# Substitutions in a minibinder against the heme-degrading monooxygenase HmoA

The binder covered a surface of HmoA, a heme-degrading monooxygenase from Geodermatophilaceae, where a helical stretch led through a short loop into a strand. Aromatic and aliphatic side chains lay there among charged ones, and the strand offered backbone groups for hydrogen bonding. The binder, an 89-residue minibinder, met this surface with two helices.

Target sequence: MMTVLTTSKLRPGGEAEWDAAMRERFESAQRKPGWVSGQLLTPEDDPLSRVIVGTWNSREDWMAWHDDPAFLEKRTLLERLESAPNVTRWFHVVADARAGG

Starting binder sequence: SPLAAFKANWALILANFDKNMYQARKYLELMGRRITEEGKKTGEYKEARKQLKELKKEYKEKVKSIKEYYKNELKKAKEDYKEALASGQ

The helical part of the target site ran from W62 to E79, the loop from A84 to N86 and the strand from V87 to W90. The binder's first helix spanned the strand and the helical part, while its second reached the loop and target E79. All structures and outcomes were computed rather than measured, with effects on binding estimated from the interfaces of modelled complexes. Each candidate carried one substitution and was compared with the parent sequence, the best design up to that point.

## Y27F

Y27F, in the first helix, was predicted to be strongly deleterious. The tyrosine had rested against target L72 and T76, and with phenylalanine the binder could not be placed reliably. Only the hydroxyl had been removed, which suggested that this group mattered, although the starting contacts did not show why.

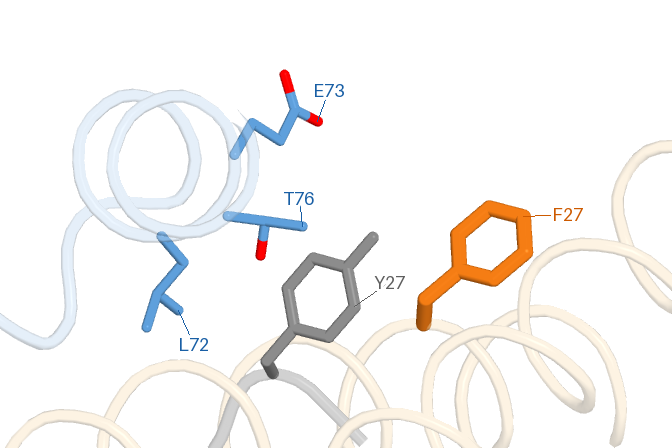
Y27F laid onto the parent's pose near target L72, E73 and T76, with the old side chain in gray, the new one in orange and target residues in blue. Throughout, dashed lines are the polar contacts of just the one model drawn; the text counts only contacts that most of the models share.

## K19Y

Predicted affinity was higher with K19Y, also in the first helix. The lysine had lain against target W62 and T88 and formed a hydrogen bond to T88. Tyrosine kept both neighbors, extended to target H66 and W90, and made its hydrogen bond to H66 instead. A broad ring with a polar tip probably suited this aromatic patch better than a flexible, charged chain.

Nearby, binder Y22 gave up a hydrogen bond to target D67 and settled against M63 and H66, while binder K26 gained a salt bridge to D67. In the second helix, Y69 lost contact with target A84 and Y70 with target P85. K19Y was carried forward.

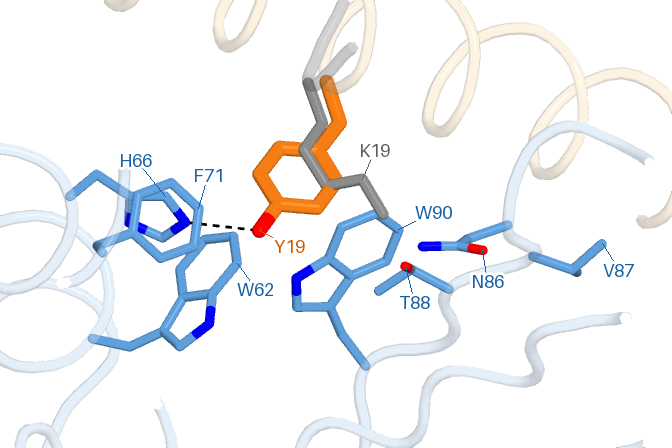
K19Y among target residues including W62, H66, T88 and W90.

## N16Y

The first-helix substitution N16Y gave much lower predicted affinity. The asparagine had sat against V87 and T88 on the target strand and made a hydrogen bond to the T88 backbone. The tyrosine candidate yielded no dependable complex, plausibly because a large ring could not reproduce that close polar contact.

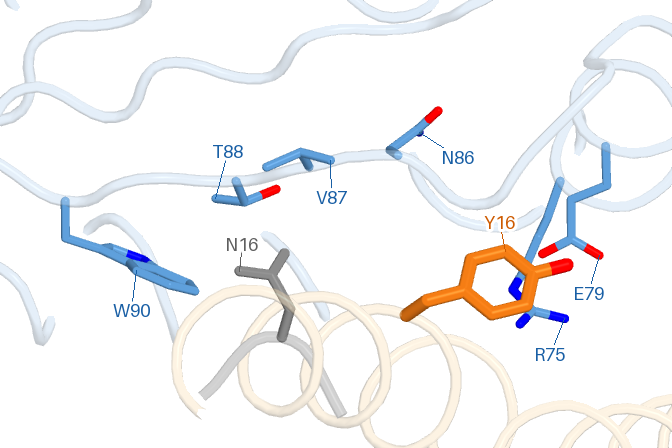
N16Y superimposed on the parent's pose, with target residues including N86, V87 and T88.

## N16Q

N16Q was predicted to be strongly deleterious, and its binding mode was uncertain. Glutamine retained the amide but carried it one methylene farther out. An amide alone therefore seemed insufficient, and the hydrogen bond to the target T88 backbone probably depended on asparagine's exact reach.

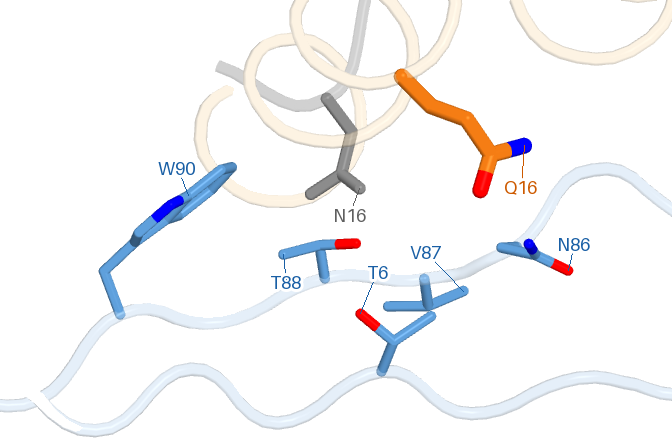
N16Q laid onto the parent's pose beside target T6, N86, V87, T88 and W90.

## Y22A

With Y22A in the first helix, predicted affinity was lower. The tyrosine had covered target M63 and H66, whereas alanine made no lasting contact, and binder Y19 also lost its contact with target T88. Binder N20 gained a hydrogen bond to target R75 and binder Q23 came against H66, but these apparently did not make up for the missing ring.

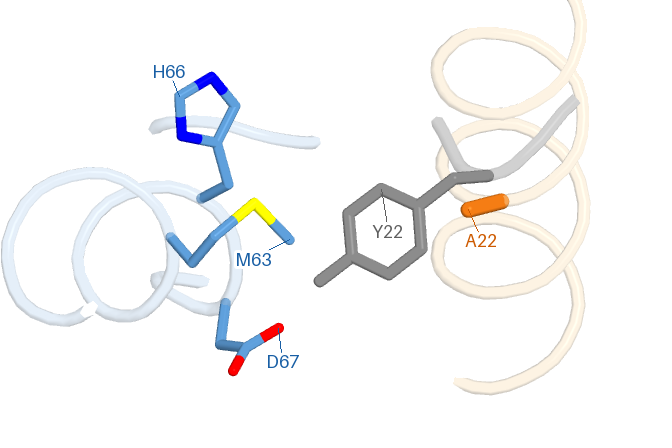
Y22A beside target M63, H66 and D67.

## Y22V

Y22V was predicted to be deleterious. Like alanine, valine failed to maintain contact with target M63 and H66. The same N20 and Q23 contacts appeared, and binder R34 leaned against target E73. Because binder Y19 kept its contacts this time, the likeliest shared cause was a side chain too short to reach the target helix.

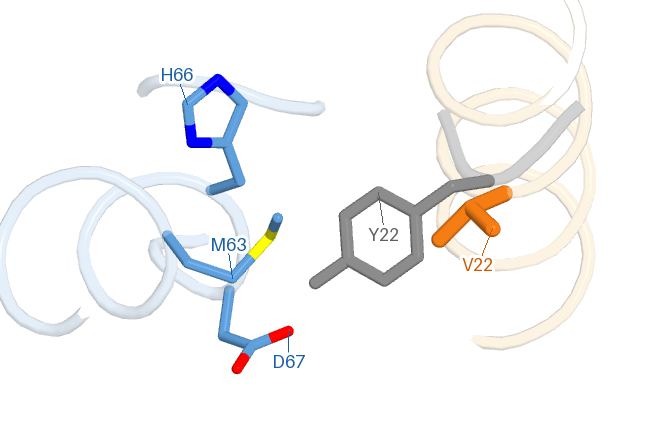
Y22V with target M63, H66 and D67.

## L12Y

Predicted affinity was much lower for L12Y, early in the first helix. Leucine had touched target R89, and tyrosine touched both V87 and R89. Binder N20 and Y70 also gained hydrogen bonds to the target N86 backbone, and binder K62 packed against target E79. These contacts did not explain the outcome, a reminder that added contacts need not mean a better fit.

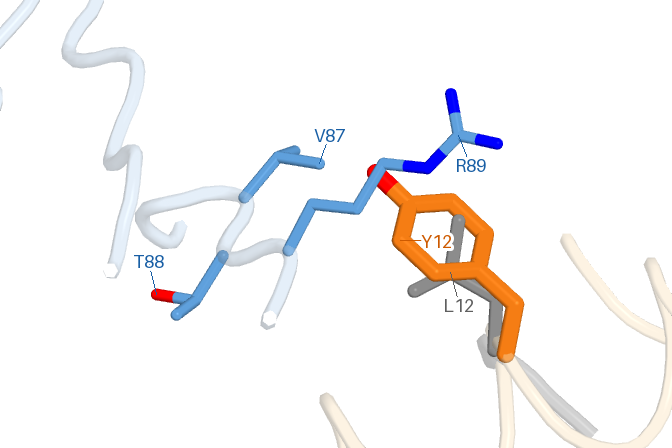
L12Y next to target V87, T88 and R89.

## N16H

The N16H candidate had much lower predicted affinity. No trustworthy arrangement emerged to replace the one in which asparagine met target V87 and T88. Histidine could in principle have formed hydrogen bonds, but its bulkier ring probably presented them in a geometry unsuited to the strand backbone.

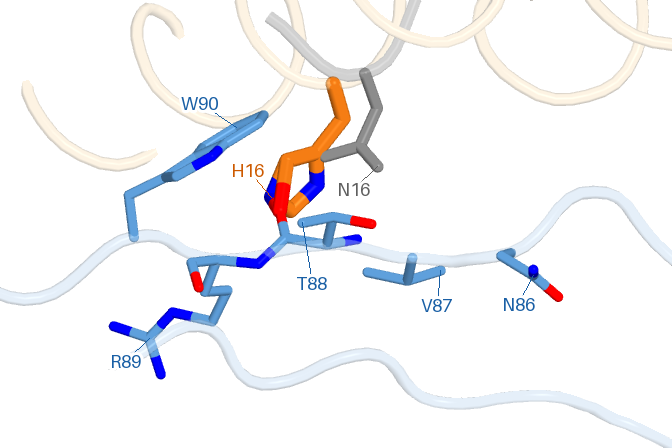
N16H with target N86, V87, T88, R89 and W90.

## A15S

A15S, in the first helix, was predicted to be neutral. Serine lay against target W90 as alanine had, and its hydroxyl gained no hydrogen bond to the target. The small increase in size and polarity seemed to matter little, and the parent sequence kept alanine.

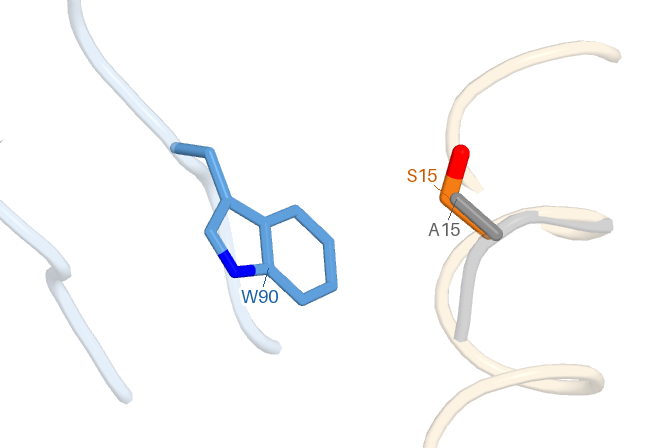
A15S beside target W90.

## Y19M

Y19M made predicted affinity much lower. Methionine still touched target W62 and H66 and added M63, but it lost T88, W90 and the hydrogen bond to H66. Binder Y22 shifted from target H66 toward D67, and binder K26 lost its salt bridge to D67, although binder R34 gained packing against target E73. Hydrophobic bulk alone apparently could not replace a residue that linked the target's helical part to its strand.

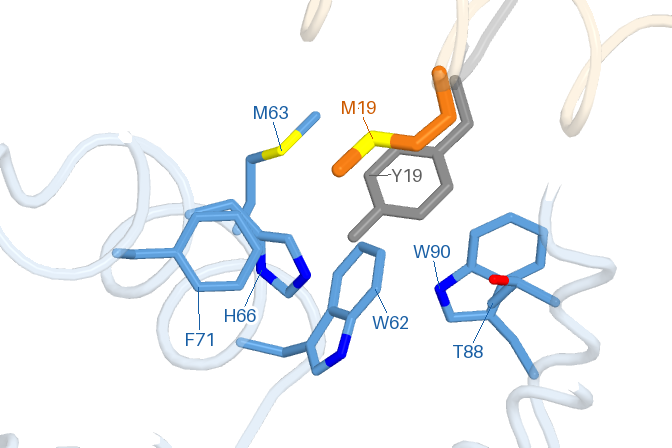
Y19M among target W62, M63, H66, F71, T88 and W90.

## N16I

N16I was predicted to be strongly deleterious, and the complex could not be modelled with confidence. Isoleucine was close to asparagine in length, but was branched near the backbone and had no side-chain group able to hydrogen bond to target T88. Together with the tyrosine, glutamine and histidine candidates, it pointed to a need for both compact shape and a well-placed amide.

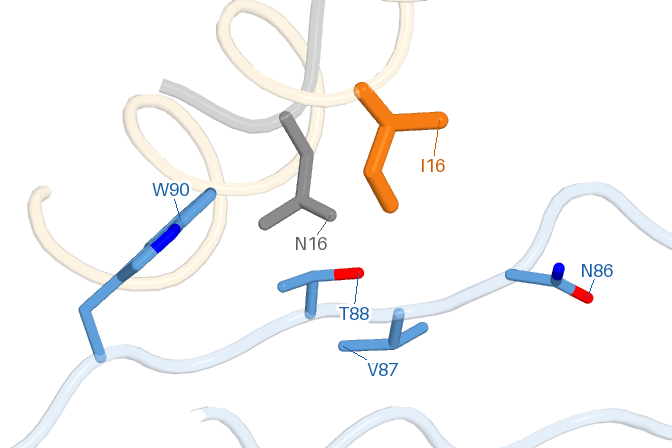
N16I overlaid on the parent's pose near target N86, V87, T88 and W90.

## I66L

I66L, in the second helix, was predicted to be beneficial. Neither isoleucine nor leucine made a persistent contact with the target, so the interface contacts did not account for the gain. Leucine's greater preference for helices, or a better fit within the binder, may have contributed. I66L joined K19Y in the parent sequence.

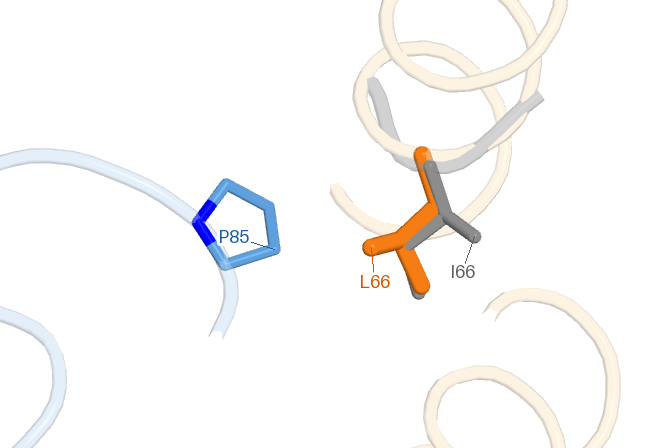
I66L shown with target P85.

## Y19S

Predicted affinity was lower with Y19S. Serine only grazed target W62, giving up the tyrosine's contacts with H66, T88 and W90. Binder Y22 traded its contact with target H66 for a hydrogen bond to D67, and binder Q23 moved against H66. Loss of the bridging ring was again the likely cause. The contacts did not explain why serine cost less than methionine, and the two candidates had different parent sequences.

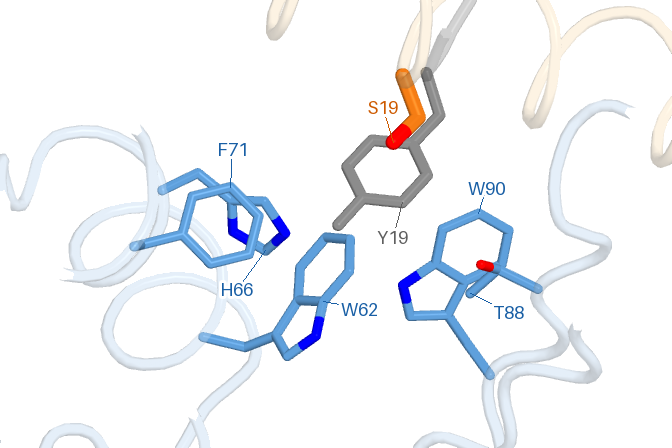
Y19S among target W62, H66, F71, T88 and W90.

## L30R

Farther along the first helix, L30R was predicted to be strongly deleterious. Leucine had covered target P69 and L72, and the arginine candidate had no reliable placement on the target. A long, charged side chain was probably a poor match for this nonpolar patch, where it would have had to shed water.

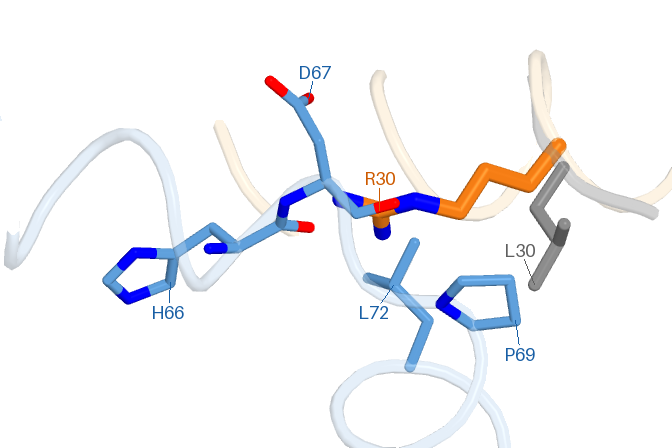
L30R laid onto the parent's pose near target H66, D67, P69 and L72.

## K26L

K26L, in the first helix, left predicted affinity about the same. Lysine had formed a salt bridge with target D67 and touched L72. Leucine lost the salt bridge, kept L72 and added H66, so new packing may have offset the loss of the charge pair. The parent sequence retained lysine.

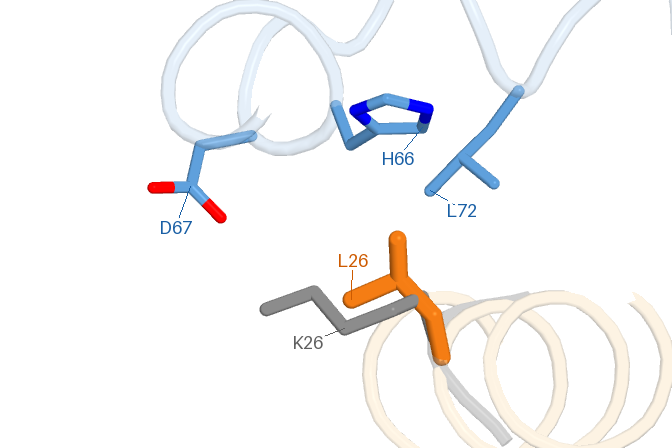
K26L beside target H66, D67 and L72.

## A15R

Predicted affinity was much lower with A15R. Arginine preserved alanine's contact with target W90 but brought a positive charge close to target R59, and binder Y22 lost its contact with target H66. Repulsion between the two arginines was a likely cause, consistent with the tolerance for uncharged serine.

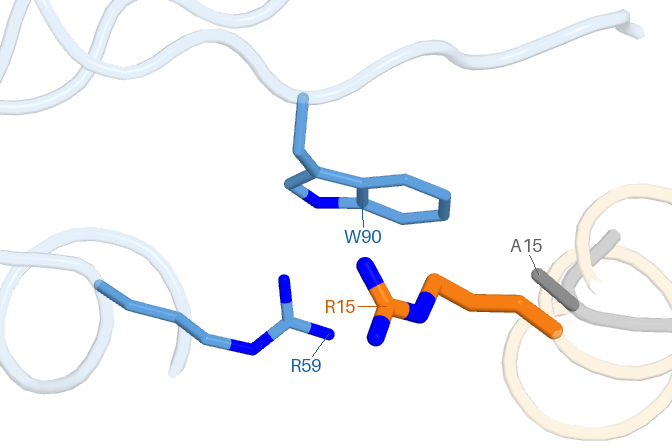
A15R with target R59 and W90.

## N20Q

The first-helix substitution N20Q was predicted to be beneficial. Asparagine had only brushed target R75, P85 and N86, whereas glutamine settled against P85 in the loop. The extra methylene probably supplied the reach for that contact. The same lengthening had been costly at binder position 16, where asparagine was already closely engaged. N20Q was carried forward.

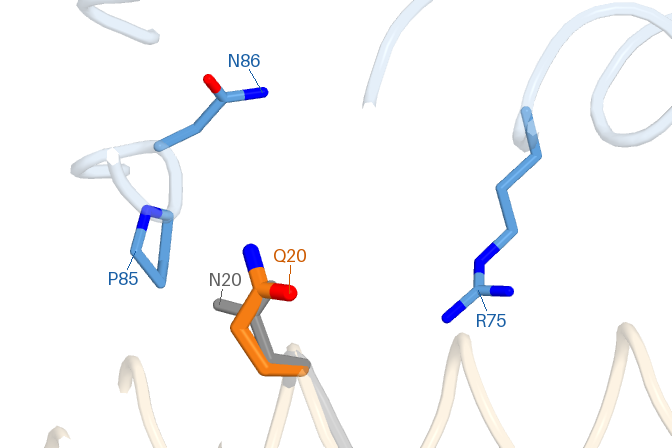
N20Q near target R75, P85 and N86.

## A15M

A15M was predicted to be neutral. Methionine lay against target W90, as alanine had, and found no further partner. Tolerance of this long, uncharged side chain supported the inference that arginine's charge, more than its size, had been the problem. Alanine stayed in the parent sequence.

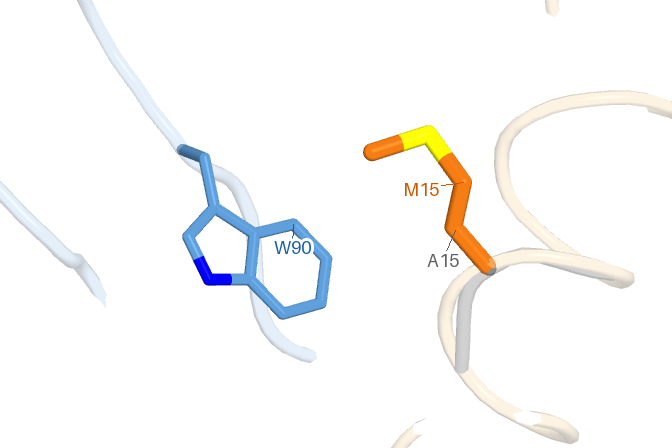
A15M beside target W90.

## K19Y, N20Q and I66L together

The best design overall combined K19Y, N20Q and I66L. Its predicted affinity was much higher than that of the starting binder, and its interface was modelled with confidence.

Final binder sequence: SPLAAFKANWALILANFDYQMYQARKYLELMGRRITEEGKKTGEYKEARKQLKELKKEYKEKVKSLKEYYKNELKKAKEDYKEALASGQ

In this complex, binder Y27 lay against target R75 and formed a hydrogen bond to T76, offering a possible explanation for the cost of Y27F. Binder R34 formed a salt bridge with target E73. From the second helix, Y69 touched target P85, and K62 paired with target E79 while remaining near the like charge of R75. Binder positions 34, 62 and 69 were not varied, so their contributions remained untested.

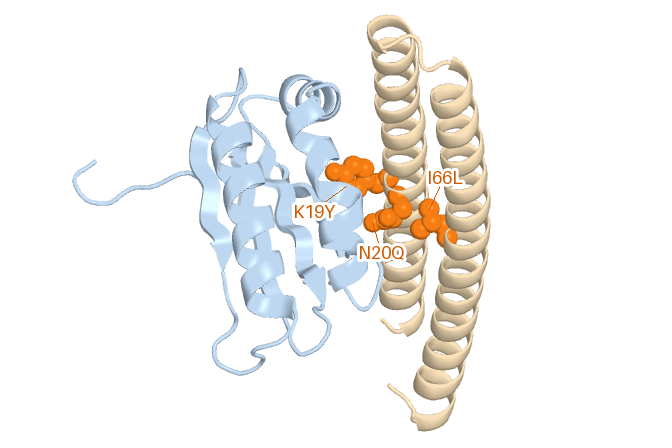
The whole final complex, with the target in pale blue, the binder in pale orange and side chains that differ from the start as orange spheres.

## What the predictions favored for HmoA

The predictions favored an interface carried mainly by the binder's first helix. Against the target strand, they preferred asparagine at position 16, hydrogen bonded to the T88 backbone, and leucine over tyrosine at position 12. Tyrosine at position 19 linked target W62 and H66 to T88 and W90. Along the target's helical part, they favored a large ring at position 22 for M63 and H66, tyrosine with its hydroxyl at position 27 near T76, and nonpolar leucine at position 30 for P69 and L72. Glutamine at position 20 reached the loop at target P85, and leucine was preferred at position 66 without a stable target contact.

There was more freedom at binder position 15, which accepted alanine, serine or methionine, and at position 26, which accepted lysine or leucine. The predictions argued against replacing binder N16, removing the rings at positions 19 and 22, dropping the hydroxyl at position 27, or placing arginine near target R59 or over the P69 and L72 patch.